# Reading a minibinder's interface with SH3 domain-binding glutamic acid-rich-like protein

A glycine sat in the middle of the site on SH3 domain-binding glutamic acid-rich-like protein, in a loop where it followed a valine and a threonine. Having no side chain, it offered a partner bare backbone. The structures and the direction of every change in binding came from computation, and none was checked by experiment.

The target sequence: MSTIRVYYTSVTGSREVKQRQSEVIKILDVNRMKYELIDVSVSENLLQEMREKAGNPTAIPPQIFNGEDYCGDSKMLYEATENEEVWKFLKMASIEKPAREEIAA

The starting minibinder, 93 residues long: MSKEAKAIIGALINFLIEALEMPGLPIEDFEFDKEDLEQIAKRYNKMSDKELKKKLEKYKDDKEIVEKLIKKTAKSFGVSADYVRKLYLNALN

Folding the sequences together gives this model.
Amino acid sequence: MSTIRVYYTSVTGSREVKQRQSEVIKILDVNRMKYELIDVSVSENLLQEMREKAGNPTAIPPQIFNGEDYCGDSKMLYEATENEEVWKFLKMASIEKPAREEIAA
Amino acid sequence: MSKEAKAIIGALINFLIEALEMPGLPIEDFEFDKEDLEQIAKRYNKMSDKELKKKLEKYKDDKEIVEKLIKKTAKSFGVSADYVRKLYLNALN
């Protein structure tokens, strides 16, 4: 069972970053998800690690992962929440059912 | 350097990281509230002068951004920009 990890910054002068991080945490809490927080402000290597794992050299916190799988950023999580697809976004959609294809529509 | 100086330098370092390593964030909106400054002080008071110098040296050539963020740091702490600039130059020494 993989762990949801949120790369974030506990020290930011950006109100936008504060809002994005708060929104991510609120959505995860409302959905009763267990997660770990990784604070990129404690080490410059952690910001690089976040970007390498996300495959995006300009990524900014927050960034959401499930184990080693990149899930997305706060905007993508917000959109998933509006579409009631949070589990899919977190790559926690219930086990792939062997007899059934995912149905679009 | 003193606890107060480390907190001021720590705030400047964090502004620099966000301005220069996190594209797309509007620098004009950068601000630390009282809770932010307390957390910065807690973290940066534990750092050695050598470590603080190392973090600042990464950005020493970005003089226009450094000066802009010195002014924002001064505003956050309610001190003069000249005072913050002196601390910055001393920390690089």

The binder's first two helices and the loop between them gathered around the target's Val11, Thr12 and Gly13. That binder loop also reached a hydrophobic patch formed by target Val17, Leu47, Ile60 and Pro61. Each variant carried one binder mutation and was compared with its parent, the incumbent, meaning the best design up to that point.

## Phenylalanine 15 to isoleucine

Changing phenylalanine 15 to isoleucine, in the first helix, gave a variant predicted to bind worse. The ring had only grazed target Gly13, and the variant could not be placed reliably on the target, so the contacts did not explain the loss.

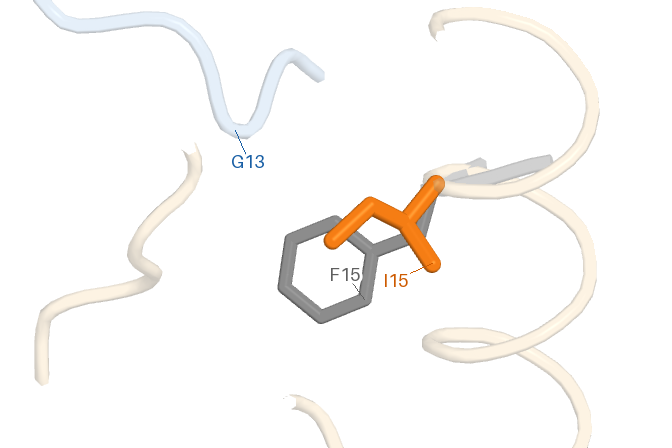
Phenylalanine 15 to isoleucine beside target Gly13, with the old side chain in gray, the new one in orange and the target in blue. These views use one predicted model apiece and draw its polar contacts as dashes; the text follows the consensus of the predictions, so the two can differ.

## Glutamate 18 to glutamine

The mutation of glutamate 18 to glutamine, also in the first helix, came out far behind in the prediction. The glutamate had rested against target Thr12, hydrogen-bonding to it and to the Gly13 backbone. There was no trustworthy model of the new complex, but glutamine is nearly the same size, which pointed to the lost carboxylate.

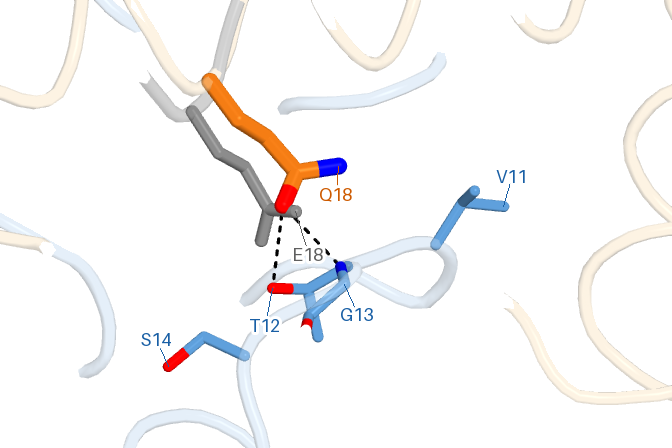
Glutamate 18 to glutamine, with target Val11, Thr12, Gly13 and Ser14.

## Phenylalanine 15 to valine

With phenylalanine 15 changed to valine, the design was inferior by the score. Its position on the target was uncertain. Since isoleucine had also fallen short, I suspected that the ring supported the binder's own structure near target Gly13, or that the helix disfavored β-branched residues.

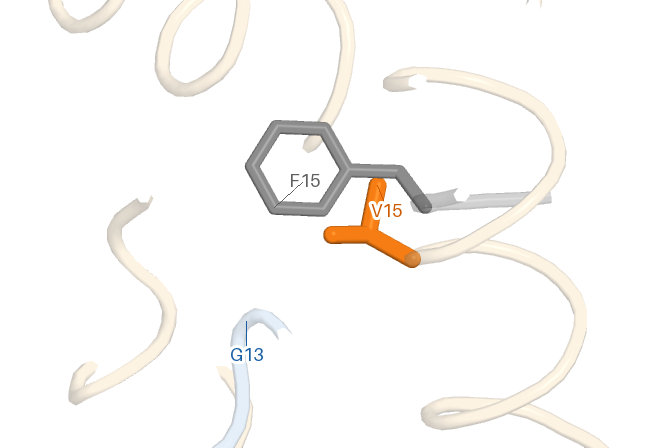
Phenylalanine 15 to valine, next to target Gly13.

## Methionine 22 to leucine

In the binder's loop, methionine 22 to leucine was predicted to weaken binding. Methionine had lain across target Leu47, Ile60 and Pro61. The shorter, branched leucine may have been unable to span that patch, though no dependable structure was available to show it.

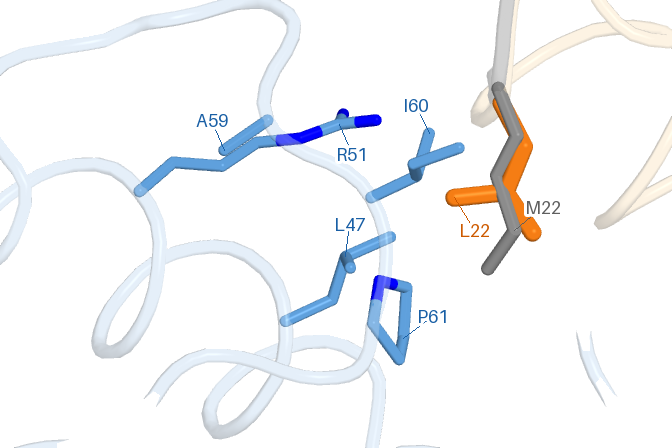
Methionine 22 to leucine, with target Leu47, Arg51, Ile60 and Pro61.

## Aspartate 36 to glutamate

Lengthening aspartate 36 to glutamate, in the second helix, came out ahead in the prediction and gave a new incumbent. Aspartate had formed a salt bridge with target Lys18. Glutamate kept it while also touching target Val11 and hydrogen-bonding to the Thr12 backbone, so the extra methylene apparently brought the target loop within reach. Elsewhere, binder Leu25 gained contact with target Ser14, and binder Phe30 with target Gly13.

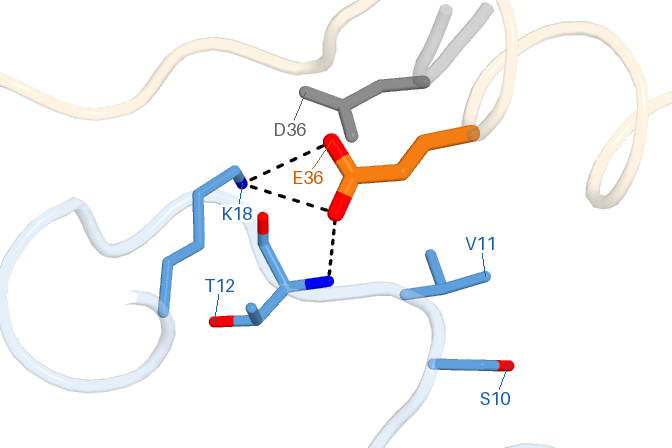
Aspartate 36 to glutamate, with target Val11, Thr12 and Lys18.

## Methionine 22 to tyrosine

Mutating methionine 22 to tyrosine left the prediction about level, and methionine stayed. The ring covered the same target residues, Leu47, Ile60 and Pro61, and a salt bridge showed up between binder Lys58 and target Glu44. Taken with the leucine result, this suggested that reach mattered more here than the particular hydrophobic group.

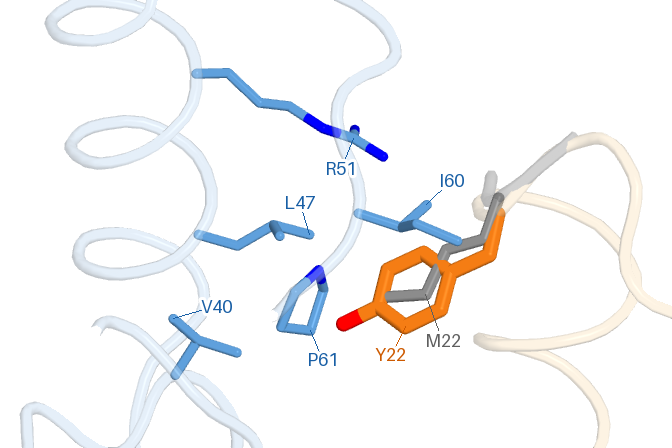
Methionine 22 to tyrosine, with target Leu47, Ile60 and Pro61 among the residues drawn.

## Glutamine 39 to tyrosine

The variant taking glutamine 39 to tyrosine, in the second helix, was predicted to bind worse. Either side chain leaned on target Val11, so the ring brought no new partner, and the contacts gave no clear reason for the decline.

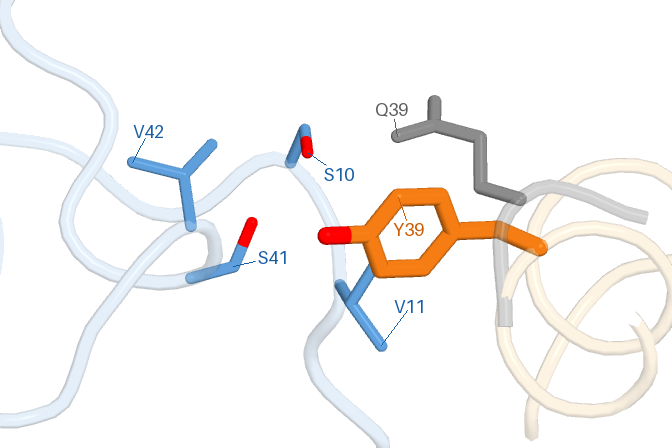
Glutamine 39 to tyrosine, with target Ser10, Val11, Ser41 and Val42.

## Asparagine 14 to tyrosine

Asparagine 14 to tyrosine, in the first helix, was superior by the score and was carried forward with Glu36. Asparagine had scarcely reached target Val11. Tyrosine settled against target Val11 and Ser41 and hydrogen-bonded to the Ser41 backbone, while binder Phe15 closed onto target Gly13. A long ring with a polar tip seemed well suited to this underfilled, partly polar spot.

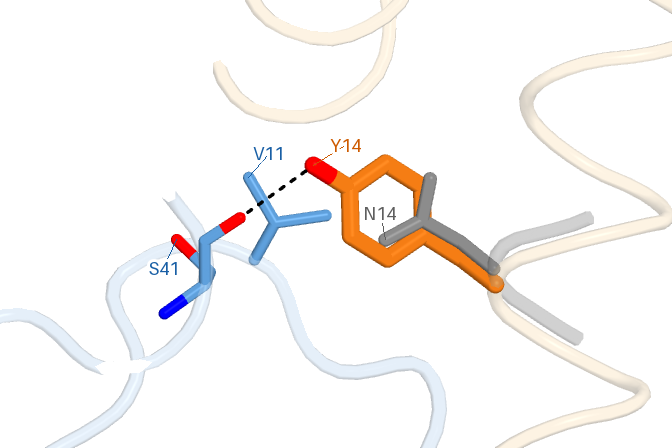
Asparagine 14 to tyrosine, with target Val11 and Ser41.

## Aspartate 29 to tyrosine

Changing aspartate 29 to tyrosine, in the loop, put the variant behind in the prediction. Aspartate had merely brushed target Gly13 and Arg15. Tyrosine lay against that arginine, and binder Pro26 met target Glu16, so added contact did not ensure a gain. Removing a negative charge near the arginine may have cost more than the packing returned.

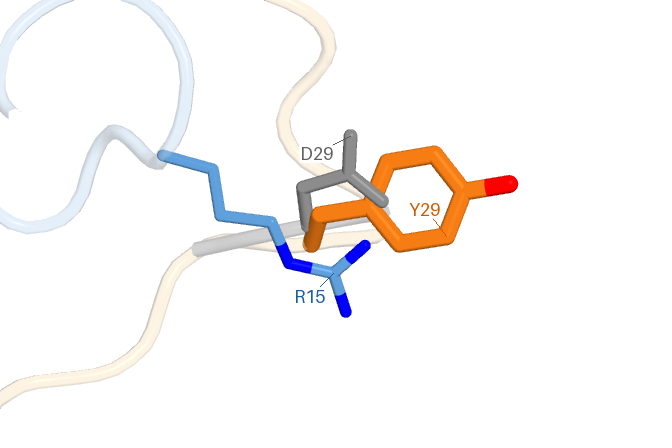
Aspartate 29 to tyrosine, beside target Arg15.

## Arginine 43 to asparagine

Predicted binding worsened on shortening arginine 43 to asparagine in the second helix. Arginine had formed a salt bridge with target Asp39, hydrogen-bonded to Ser10 and to the side chain and backbone of Ser41, and rested on Val42. Asparagine only skimmed target Val11 and Ser41, presumably lacking the length and charge to hold that network together.

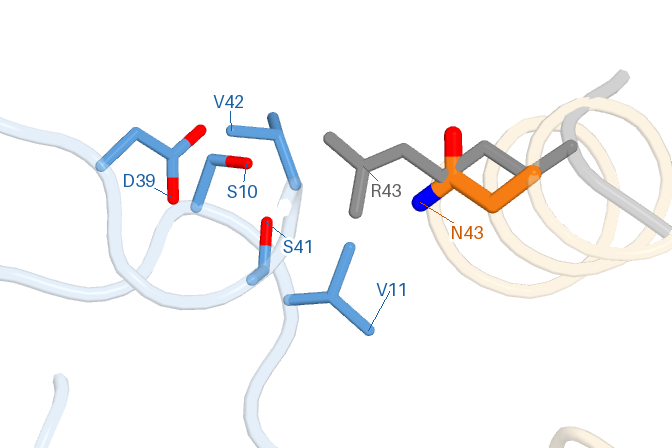
Arginine 43 to asparagine, with target Ser10, Val11, Asp39, Ser41 and Val42.

## Glutamate 18 to aspartate

The variant shortening glutamate 18 to aspartate was predicted to bind better, and Asp18 joined Tyr14 and Glu36 in the incumbent. It preserved the packing on target Thr12 and the hydrogen bonds to Thr12 and the Gly13 backbone. The gains lay elsewhere: binder Pro23 reached target Ile60, and the backbone of binder Glu31 bonded to target Lys18. A carboxylate on a shorter tether may have let the binder's loop sit closer.

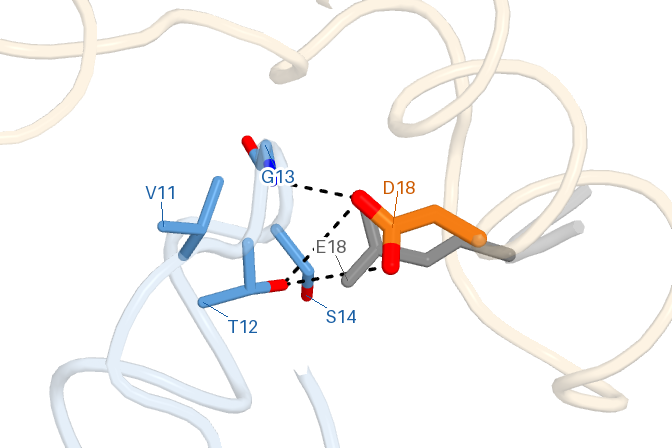
Glutamate 18 to aspartate, with the target loop from Val11 to Ser14.

## Proline 23 to methionine

Proline 23 to methionine, in the loop, proved far inferior by the score. Proline had sat on target Thr58 and Ile60, whereas methionine contacted Ser14, Val17 and Ile60. Binder Met22 lost target Ile60, binder Phe15 lost target Gly13, and binder Tyr14 lost its bond to the target Ser41 backbone. A new salt bridge from binder Lys55 to target Glu44 did not compensate. Such scattered losses suggested that proline's rigidity had helped set the whole fit.

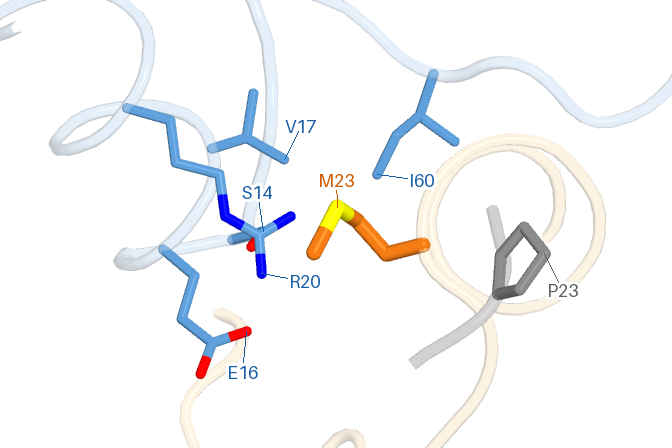
Proline 23 to methionine, with the old binder laid onto the new pose near target Ser14, Val17 and Ile60.

## Aspartate 18 to glutamine

With aspartate 18 mutated to glutamine, the design was predicted to bind far worse. Glutamine still touched and hydrogen-bonded to target Thr12, but the bond to the Gly13 backbone was gone. Binder Tyr14 and Phe15 also lost their packing on target Ser41 and Gly13, respectively. Glutamine had now trailed both acids, which argued that this stretch of the target preferred a charged hydrogen-bond acceptor.

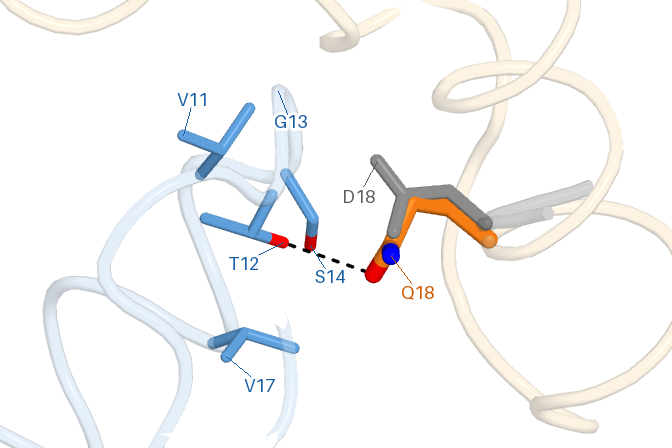
Aspartate 18 to glutamine, with target Val11 through Ser14 and Val17.

## Phenylalanine 30 to valine

The loop mutation of phenylalanine 30 to valine fell far behind in the prediction. The ring had covered target Gly13 and Ser14, and the variant yielded no credible bound arrangement. A flat aromatic face can lie close against the backbone at a glycine, a fit that the small, branched valine probably could not reproduce.

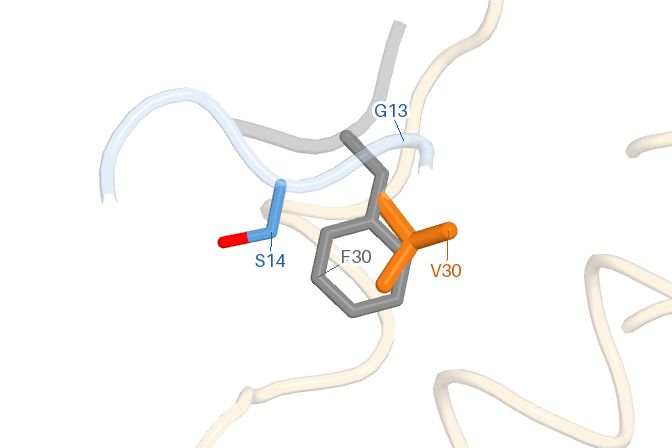
Phenylalanine 30 to valine, with target Gly13 and Ser14.

## Arginine 43 to proline

Converting arginine 43 to proline made predicted binding far worse. The complex could not be modelled with confidence, but proline has no means of replacing arginine's bonds to target Ser10, Asp39 and Ser41. It also lacks a backbone amide hydrogen and may have distorted the second helix.

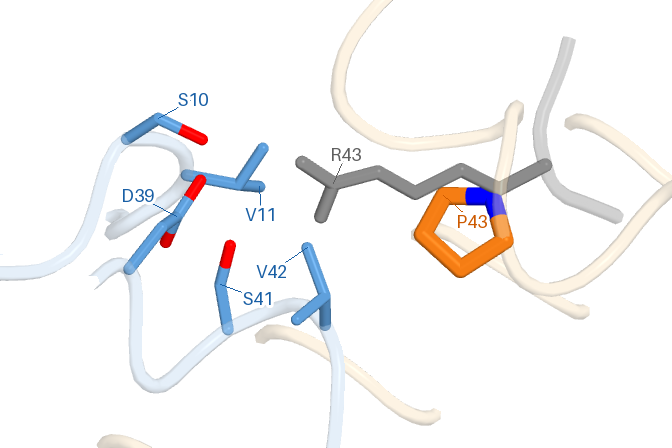
Arginine 43 to proline, with the variant laid onto the earlier design's pose near target Ser10, Asp39 and Ser41.

## Glutamine 39 to tyrosine, alongside Tyr14 and Asp18

On the incumbent that now carried Tyr14 and Asp18, glutamine 39 to tyrosine was far inferior by the score. Tyrosine retained the contact with target Val11, but binder Glu36, a helical turn away, lost its own contact with Val11 and its bond to the target Thr12 backbone. The ring may have crowded this corner, although the earlier tyrosine variant had fallen behind without those losses.

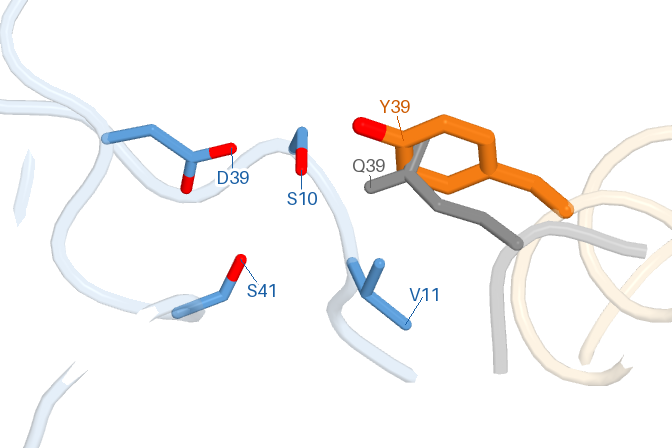
Glutamine 39 to tyrosine, with target Ser10, Val11, Asp39 and Ser41.

## Leucine 25 to aspartate

Mutating leucine 25 to aspartate, in the loop, left the variant far behind in the prediction. Leucine had nestled against target Ser14, Val17 and Ile60. Aspartate instead hydrogen-bonded to target Ser14 and the backbone of Arg15 and Glu16, lying against Ser14 and the like-charged Glu16. Binder Pro23 came off target Thr58 and Ile60, and binder Phe30 off target Ser14. The new hydrogen bonds apparently could not offset the repulsion and the lost hydrophobic packing.

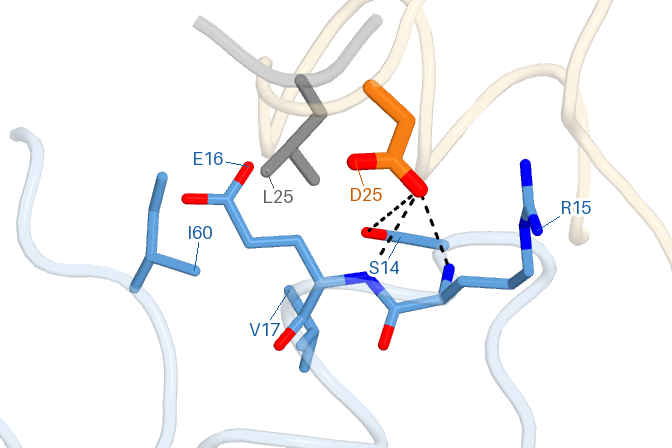
Leucine 25 to aspartate, with target Ser14 through Val17 and Ile60.

## Glutamate 31 to serine

Glutamate 31 to serine, in the loop, made little difference to predicted binding, and the incumbent stood. With either residue, the binder's main chain hydrogen-bonded to the backbone of target Gly13 and to target Lys18. Those bonds did not involve the side chain at position 31, which probably explained the tolerance.

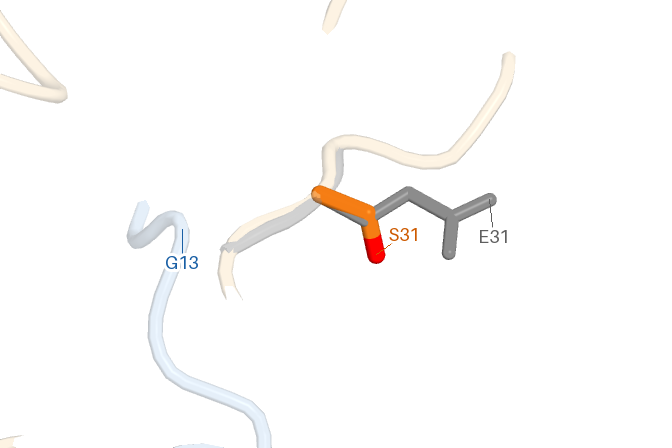
Glutamate 31 to serine, beside target Gly13.

## The design with Tyr14, Asp18 and Glu36

The best design of the series combined asparagine 14 to tyrosine, glutamate 18 to aspartate and aspartate 36 to glutamate. It was predicted to bind far better than the start, and its interface was modelled with confidence.

Its sequence: MSKEAKAIIGALIYFLIDALEMPGLPIEDFEFDKEELEQIAKRYNKMSDKELKKKLEKYKDDKEIVEKLIKKTAKSFGVSADYVRKLYLNALN

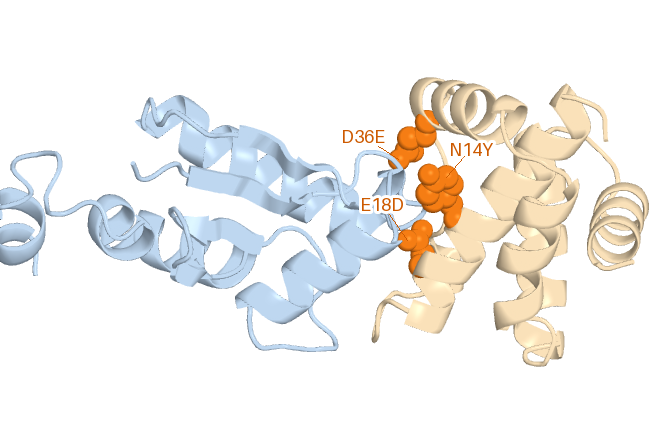
The whole final complex, with the target in pale blue, the binder in pale orange and the side chains that differ from the start as orange spheres.

## What the target wanted from a binder

The predictions favored a binder that enclosed the target loop from Val11 to Ser14 with acids and aromatic rings. The length of each acid mattered: aspartate did best at binder position 18, facing target Thr12 and Gly13, and glutamate at position 36, spanning target Thr12 and Lys18. Among the rings, the predictions preferred tyrosine at binder position 14, against target Val11 and Ser41, and phenylalanine at positions 15 and 30, around target Gly13.

Beyond that loop, they favored binder Arg43 for the target's Ser10, Asp39 and Ser41. The hydrophobic patch around target Ile60 was best served by methionine or tyrosine at binder position 22, proline at 23 and leucine at 25. Position 31 contributed through its backbone and accepted serine.

The binder changes to avoid, by these predictions, were a neutral amide at 18, smaller β-branched residues at 15 or 30, leucine at 22, methionine at 23, an acid at 25, tyrosine at 29 or 39, and asparagine or proline at 43.